# Interface mutations in a nanobody designed against a DUF211 protein

The target is a DUF211 domain-containing protein from a Thermoproteota archaeon.

Target sequence: MLLGLSSNSKEDSNKKISITRLVFDVVKPHKPDIVELSEAIAKLNGVKRVDIDVKDYDSNIERLRLVTVGDSLDLEIIKKTIKEYGGNVASLDGVSTLGESEEEK

Starting nanobody, numbered sequentially along the chain: QVQLQESGGGSVQPGGSLTLSCAASGYTEDLLAMGWFRQAPGKENEGVAAIYLVAGGTTYADSVKGRFTISRDNAKDTVYLRMNSLKPEDTAIYYCASSEDGGFWDGENLYWGQGTQVTVSS

Here is the predicted structure of the unmutated complex.
């Protein structure tokens, strides 16, 4: 009896997978600017840091390397925020994933 | 599908204030942004201000930063543009616009209102 209770809680926690970093290649119009976009993403749950570098641009668009770092990052919510601000994710260029113990999160 | 109705335009002296409003109706549940463009006589249409309906952020044209404020009524599909310290160069037809597809400032794939005139003159 006692073994079952601890094992059940432990097993649920052992199955948690946490995305801790996402790297996007993004194409967007010049406005809104990357400061405004970075602030919008930084407000999302789990996001601890946002780094945006402009890699190239022309008169109409800019191409960004956009890095998000945090805990349990939600890929779909981050992509939706990028889209809302007029960006298109051209590719997902990097992912870091942490297998978490039952005591984290 | 989405109809936009502006109100609040009019004439005012330089330094004055006006507040425009835009009510969205129809199928509004997928809107991602709302905001304002303006077109002065003989000039191209330009973006003025936008509010992002999910994220909650606001953006402004450089020419209006610090003077104009965009906001929304959380209970209704209505956005407002409070325009302070108005100048003659703010004279234009102001159009409400909204987006379902993301973006706003490139002017593409927007729903448009019919426009309201703002005139700033002595």
């Amino acid at each position: 009896m006692l073994l079952g209770l601890s094992s059940n809680s432990k097993e649920d926690s052992n199955k948690k997978i946490s995305i801790t970093r996402l790297v996007f290649d993004v194409v967007k119009p010049h406005k809104p600017d990357i400061v405004e976009l970075s602030e919008a993403i930084a407000k999302l749950n789990g996001v601890k840091r946002v780094d945006i570098d402009v890699k190239d641009y022309d008169s109409n668009i800019e191409r960004l390397r956009l890095v998000t770092v945090g805990d349990s990052l939600d890929l779909e919510i981050i992509k939706k925020t990028i889209k809302e601000y007029g960006g298109n994710v051209a590719s997902l260029d990097g992912v870091s994933t942490l297998g978490e113990s039952e005591e984290e999160k | 599908q989405v109809q936009l109705q502006e109100s609040g335009g009019g004439s005012v002296q330089p330094g004055g204030s006006l507040t425009l409003s835009c009510a969205a109706s129809g199928y509004t549940e997928d809107l991602l942004a709302m905001g304002w463009f303006r077109q002065a006589p003989g000039k191209e249409n330009e973006g003025v201000a936008a509010i992002y309906l999910v994220a909650g952020g606001t953006t402004y044209a450089d020419s209006v930063k610090g003077r104009f404020t965009i906001s929304r009524d959380n209970a209704k599909d209505t956005v407002y543009l409070r325009m302070n310290s108005l100048k003659p160069e703010d004279t234009a037809i102001y159009y409400c616009a909204s987006s379902e597809d993301g973006g706003f400032w490139d002017g593409e794939n927007l729903y448009w209102g019919q426009g309201t005139q703002v005139t700033v003159s002595s």

All structures and binding outcomes here are computed predictions, and none is measured in an experiment.

## CDR3 and CDR2 around target Glu84

The first step mutates binder glycine 102, in CDR3, to lysine. The glycine only grazes target Lys83, Glu84 and Gly86. With this mutation, the modelled complex appears less stable than that of the starting design, which remains the parent sequence. The variant has no reliable placement on the target, so its contacts are unknown. A long, positive side chain may be hard to accommodate near target Lys83.

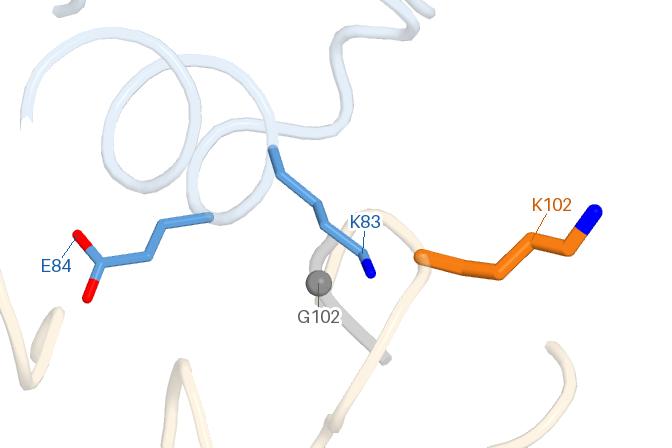
Glycine 102 to lysine beside target Lys83 and Glu84, with the old side chain in gray, the new one in orange and target residues in blue. Here and below, any dashes link polar atoms that lie close in one sampled model; the text goes by what most predictions agree on, which may be fewer bonds.

The next step changes binder leucine 53, in CDR2, to phenylalanine. The leucine hydrogen-bonds through its backbone to target Glu84. For this variant, predicted affinity rises, and it becomes the parent sequence. Phe53 keeps the backbone bond, and the contacts change elsewhere: binder Ala55 now rests against target Ala40, and binder Thr59 hydrogen-bonds to target Glu36, while binder Gly103 loses its backbone bond to Glu84. The ring may therefore act indirectly, by adjusting how CDR2 sits.

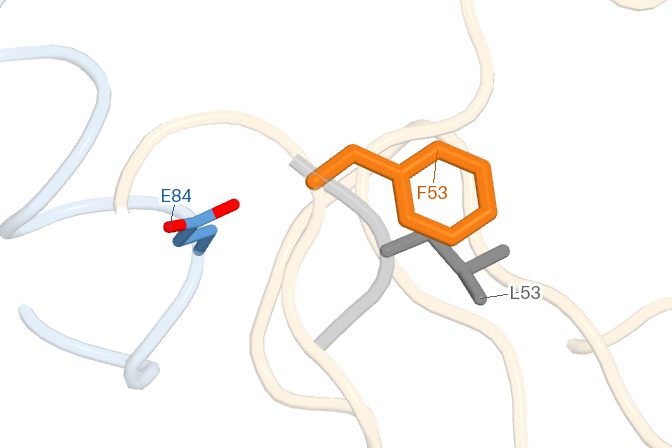
Leucine 53 to phenylalanine, with target Glu84.

Binder tyrosine 52, the adjacent CDR2 residue, is then mutated to serine. The tyrosine lies against target Pro32, Glu84 and Tyr85. Carrying serine, the binder is expected to attach far less firmly, and the parent sequence is kept. No dependable bound arrangement emerges. Serine is probably too small to cover the surface that the aromatic ring spans.

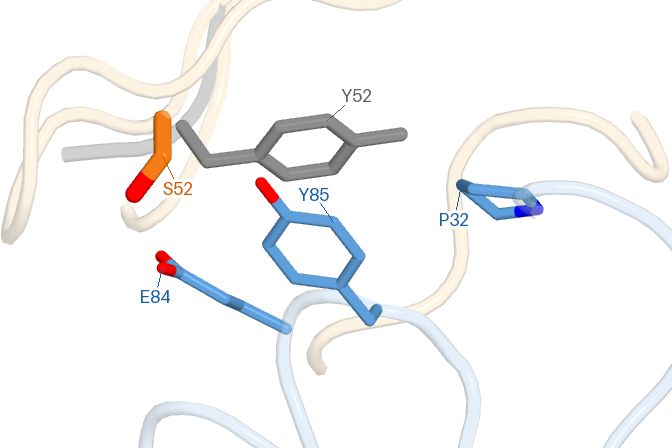
Tyrosine 52 to serine, superposed on the parent pose, with target Pro32, Glu84 and Tyr85.

## The target loop from Pro29 to Pro32

One step combines two mutations in the binder's CDR3, glutamate 100 to glutamine and tryptophan 105 to glutamate. Glu100 has only marginal contact with target Lys83, whereas Trp105 packs against target Lys31. With both, the predicted complex appears much less stable, and neither is retained. The binding mode is unresolved. Loss of the broad indole surface is a plausible cause, but the two effects cannot be separated.

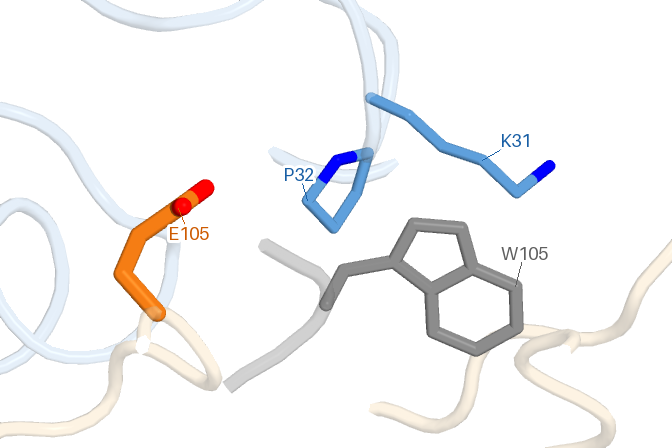
Tryptophan 105 to glutamate, superposed on the parent pose, with target Lys31 and Pro32.

The following step mutates binder aspartate 106, in CDR3, to leucine. The aspartate sits against target Pro29. Computed affinity rises relative to the parent sequence, and Leu106 is carried forward with Phe53. Leucine also contacts Pro29, although binder Tyr52 loses its contact with target Pro32, and framework Tyr60 its backbone hydrogen bond to target Lys31. A hydrocarbon side chain likely suits the nonpolar proline ring better than a carboxylate, which is costly to shield from water.

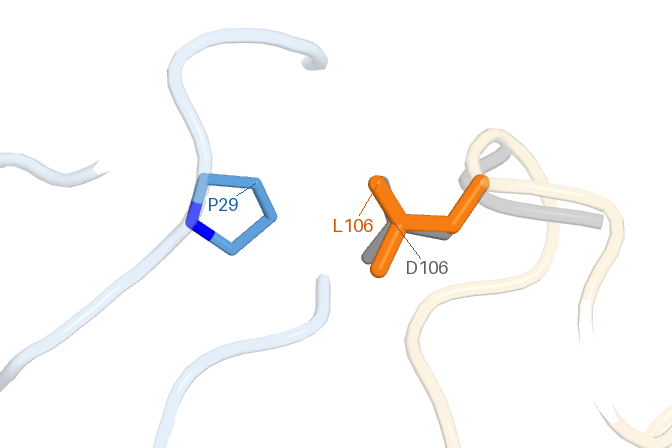
Aspartate 106 to leucine, with target Pro29.

Next, binder tyrosine 52 to valine is paired with tryptophan 105 to aspartate. In the parent sequence, Tyr52 contacts target Glu84 and Tyr85, and Trp105 contacts target Lys31 and Pro32. The double mutant is predicted to attach far less firmly and is set aside. It cannot be positioned with confidence. Removing two aromatic side chains probably strips packing from both CDR2 and CDR3, though the share of each is unknown.

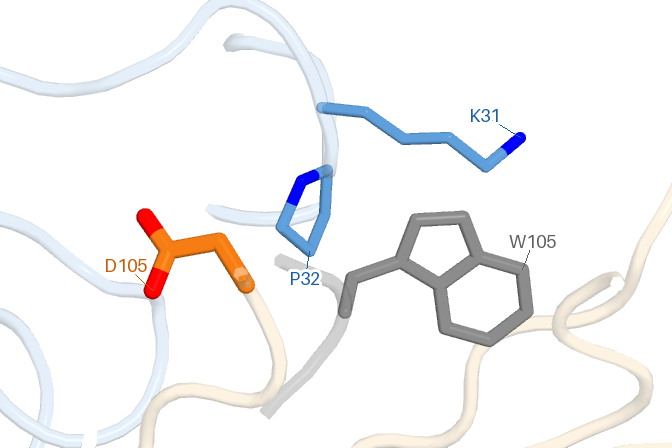
Tryptophan 105 to aspartate, superposed on the parent pose, with target Lys31 and Pro32.

## The target helices and adjoining loops

Binder valine 54, in CDR2, is mutated to tyrosine. The valine packs against target Lys80 and Glu84, and its backbone hydrogen-bonds to Glu84. Carrying tyrosine, the modelled complex appears far less stable, so valine stays. Tyr54 preserves these contacts and also reaches target Ile77, but binder Ala55 loses its contact with target Ala40. The larger ring may shift CDR2 in a way that the added contact does not repay.

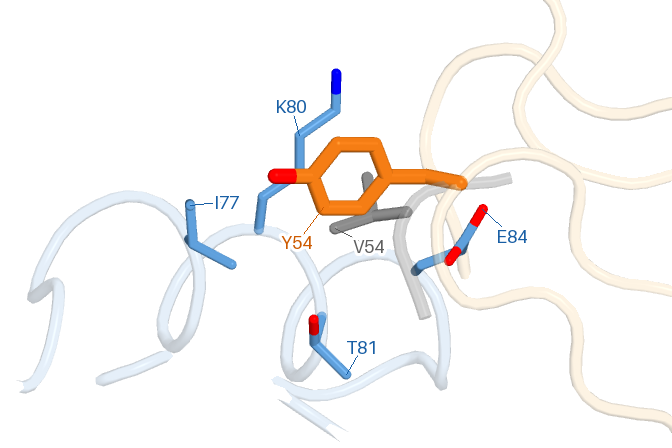
Valine 54 to tyrosine, with target Ile77, Lys80, Thr81 and Glu84.

Further along CDR2, a step changes binder threonine 59 to leucine. The threonine touches target Pro32 and Glu36 and hydrogen-bonds to the latter, a helix residue. Predicted affinity falls sharply, and the parent sequence is unchanged. No trustworthy pose is obtained. Leucine has no hydroxyl to offer the Glu36 carboxylate, which may account for the loss.

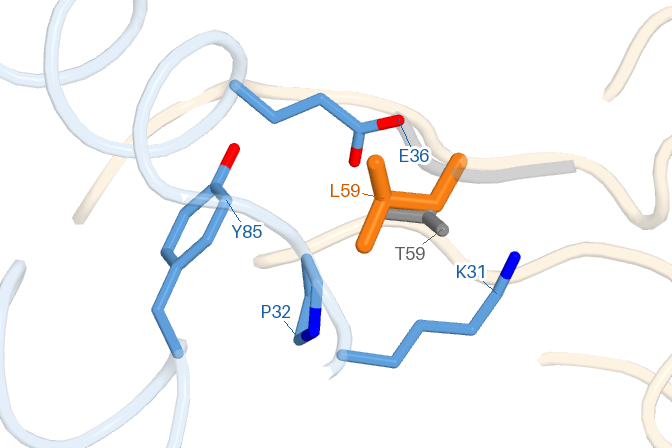
Threonine 59 to leucine, superposed on the parent pose, with target Lys31, Pro32, Glu36 and Tyr85.

In CDR3, binder leucine 106, which rests on target Pro29, is mutated to isoleucine. The binder is expected to attach about as firmly as before, and leucine is retained. Ile106 keeps the Pro29 contact, while target Lys31 gains packing from binder Thr59 and a backbone hydrogen bond from binder Tyr60. The proline seems to accept either shape of aliphatic side chain.

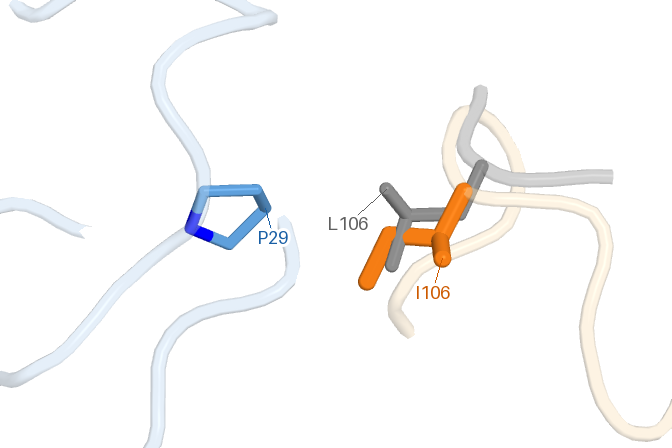
Leucine 106 to isoleucine, with target Pro29.

Another CDR3 step mutates binder glycine 102 to threonine. The glycine lightly brushes target Lys83, Glu84 and Gly86, where a helix gives way to a loop. With threonine, the predicted complex appears much less stable, and the mutation is dropped. Thr102 retains only a faint contact with Lys83. Since lysine is also disfavored here, the position probably depends on the small size or backbone freedom of glycine.

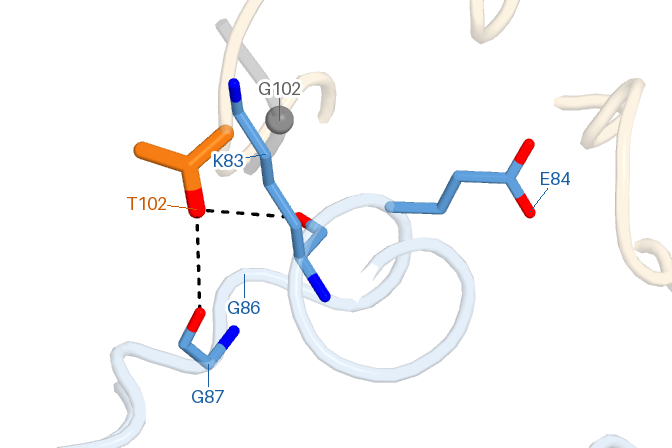
Glycine 102 to threonine, with target Lys83, Glu84, Gly86 and Gly87.

## CDR1 and the helix bearing target Glu84

Binder leucine 32, in CDR1, is mutated to arginine. The leucine lies against target Lys83 and Glu84. For this variant, computed affinity falls steeply, and the parent sequence stands. Arg32 still contacts Glu84 but brings its positive charge near target Lys80, and binder Ala55 no longer packs against target Ala40. Charge repulsion and lost packing on Lys83 are likely contributors.

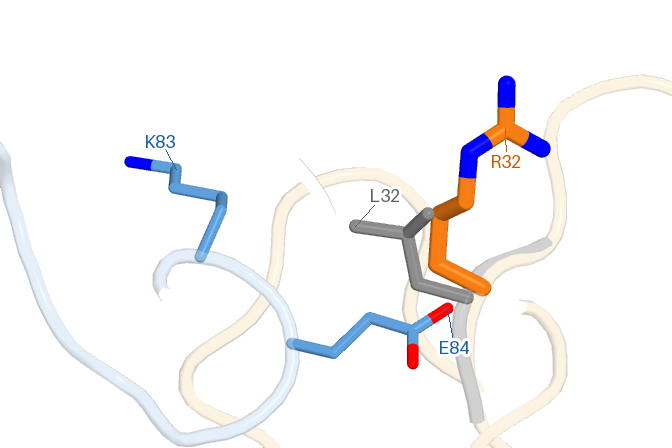
Leucine 32 to arginine, with target Lys83 and Glu84.

The next step changes the neighboring binder residue, alanine 33, to valine. The alanine makes no consistent contact with the target. Carrying valine, the binder is predicted to attach more firmly, and Val33 joins the parent sequence. It packs against target Glu84, and a hydrogen bond forms between the backbones of binder Gly102 and target Gly86. The added methyl groups plausibly fill a small gap beside the helix.

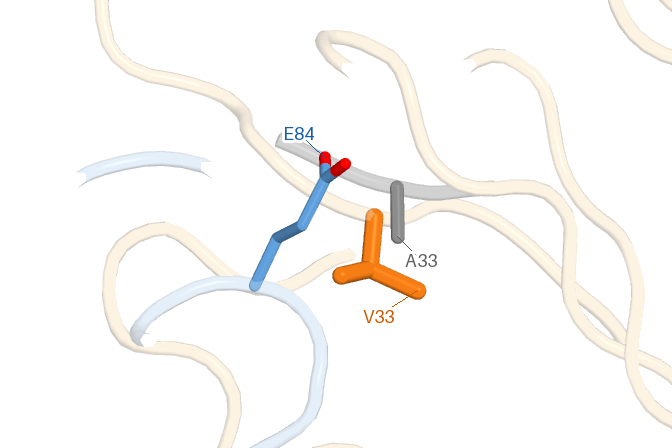
Alanine 33 to valine, with target Glu84.

## The surface around target Tyr85 and Gly86

In CDR2, binder threonine 59 is mutated to isoleucine. The threonine contacts target Pro32 and Glu36, with a hydrogen bond to Glu36. With isoleucine, the modelled complex appears far less stable, so threonine is kept. Ile59 touches target Pro32, Glu36 and Tyr85, and binder Trp105 gains contact with Pro32, but the hydrogen bond is gone. Together with the leucine result, this suggests that extra nonpolar contact cannot replace the hydroxyl.

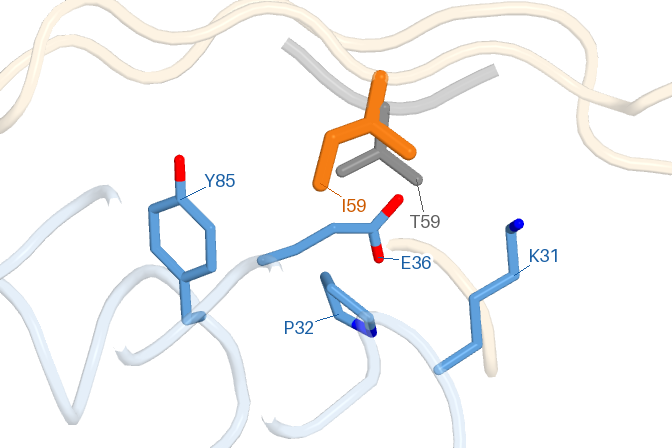
Threonine 59 to isoleucine, with target Lys31, Pro32, Glu36 and Tyr85.

A further step mutates binder tyrosine 52 to leucine, replacing the ring that lies against target Glu84 and Tyr85. Predicted affinity falls far below that of the parent sequence, and the mutation is discarded. The variant's position on the target is uncertain. As both serine and leucine fare poorly, the size and flat shape of tyrosine, or possibly its distal hydroxyl, seem to matter beyond hydrophobicity alone.

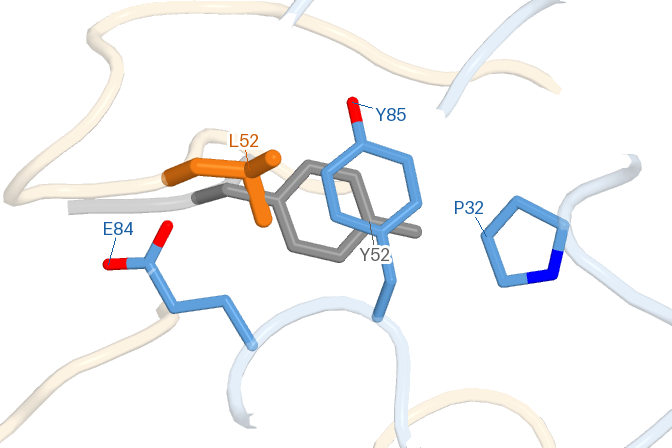
Tyrosine 52 to leucine, with target Pro32, Glu84 and Tyr85.

Two binder mutations are then made together, glutamate 29 to aspartate in CDR1 and glycine 103 to lysine in CDR3. Neither original residue has a persistent target contact in the parent sequence. Carrying both, the binder is expected to attach more firmly, and both are adopted. Asp29 still has no stable contact, whereas Lys103 hydrogen-bonds to the backbone of target Gly86. That bond could explain the gain, but neither mutation is tested alone.

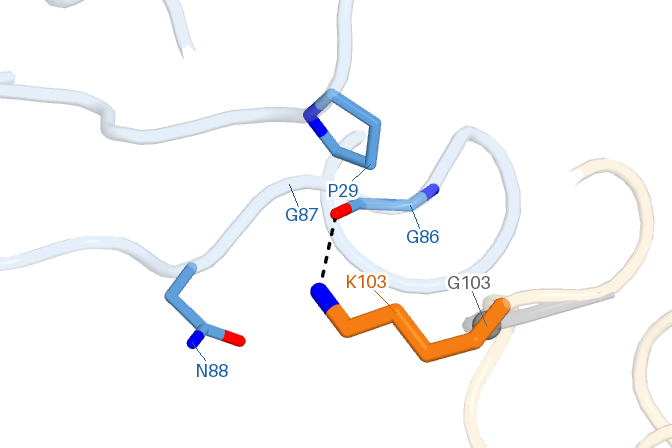
Glycine 103 to lysine, with target Pro29, Gly86, Gly87 and Asn88.

Another step pairs binder tyrosine 52 to asparagine with aspartate 101 to glycine. Tyr52 packs against target Glu84 and Tyr85, while Asp101, in CDR3, only skims target Lys83. With this pair, the predicted complex appears much less stable, and the parent sequence is retained. No credible binding mode is found. The result agrees with the other replacements of Tyr52, although added flexibility in CDR3 may also contribute.

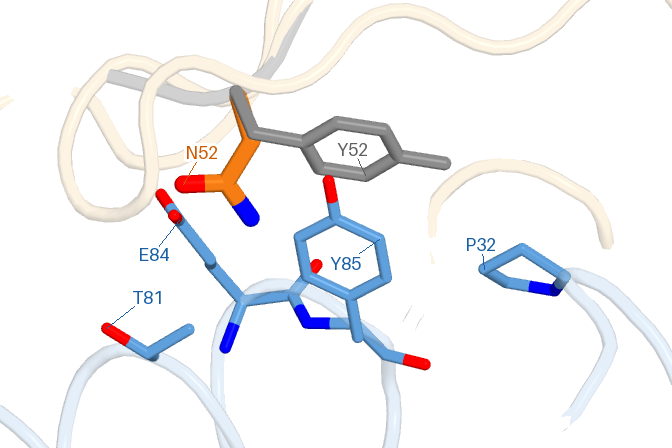
Tyrosine 52 to asparagine, superposed on the parent pose, with target Pro32, Thr81, Glu84 and Tyr85.

## The interface as a whole

The best design carries glutamate 29 to aspartate, alanine 33 to valine, leucine 53 to phenylalanine, glycine 103 to lysine and aspartate 106 to leucine. It is predicted to bind far better than the starting nanobody, and its interface is modelled with confidence.

Final sequence: QVQLQESGGGSVQPGGSLTLSCAASGYTDDLLVMGWFRQAPGKENEGVAAIYFVAGGTTYADSVKGRFTISRDNAKDTVYLRMNSLKPEDTAIYYCASSEDGKFWLGENLYWGQGTQVTVSS

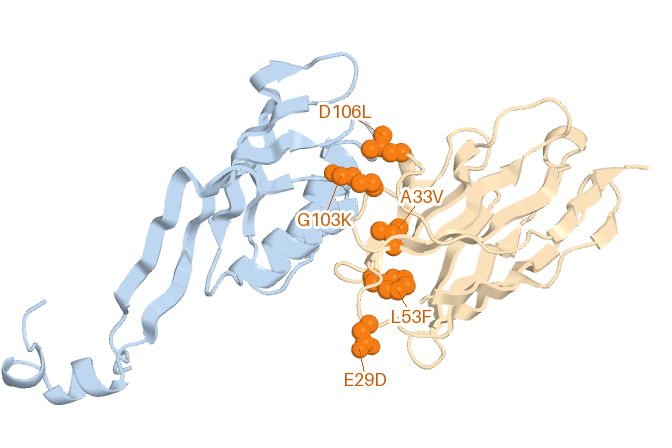
The final complex, with the target in pale blue, the binder in pale orange and side chains that differ from the start as orange spheres.

The predictions favor a binder that surrounds target Glu84, with backbone hydrogen bonds from binder positions 53 to 55 and packing from Leu32, Val33, Tyr52 and Val54. Within this cluster they prefer tyrosine at 52, phenylalanine over leucine at 53, and aliphatic side chains of modest size at 32, 33 and 54. At binder position 59 they favor threonine, which can hydrogen-bond to target Glu36.

In CDR3, the favored arrangement has glycine at 102 beside target Gly86, and leucine or isoleucine at 106 against target Pro29. Binder Trp105 against target Lys31 and binder Lys103 bonded to Gly86 also belong to it, although the evidence for both comes from paired mutations. The predictions argue against a smaller, nonaromatic residue at 52, a bulky ring at 54, a purely aliphatic side chain at 59, an added side chain at 102, and a positive charge at 32 near target Lys80.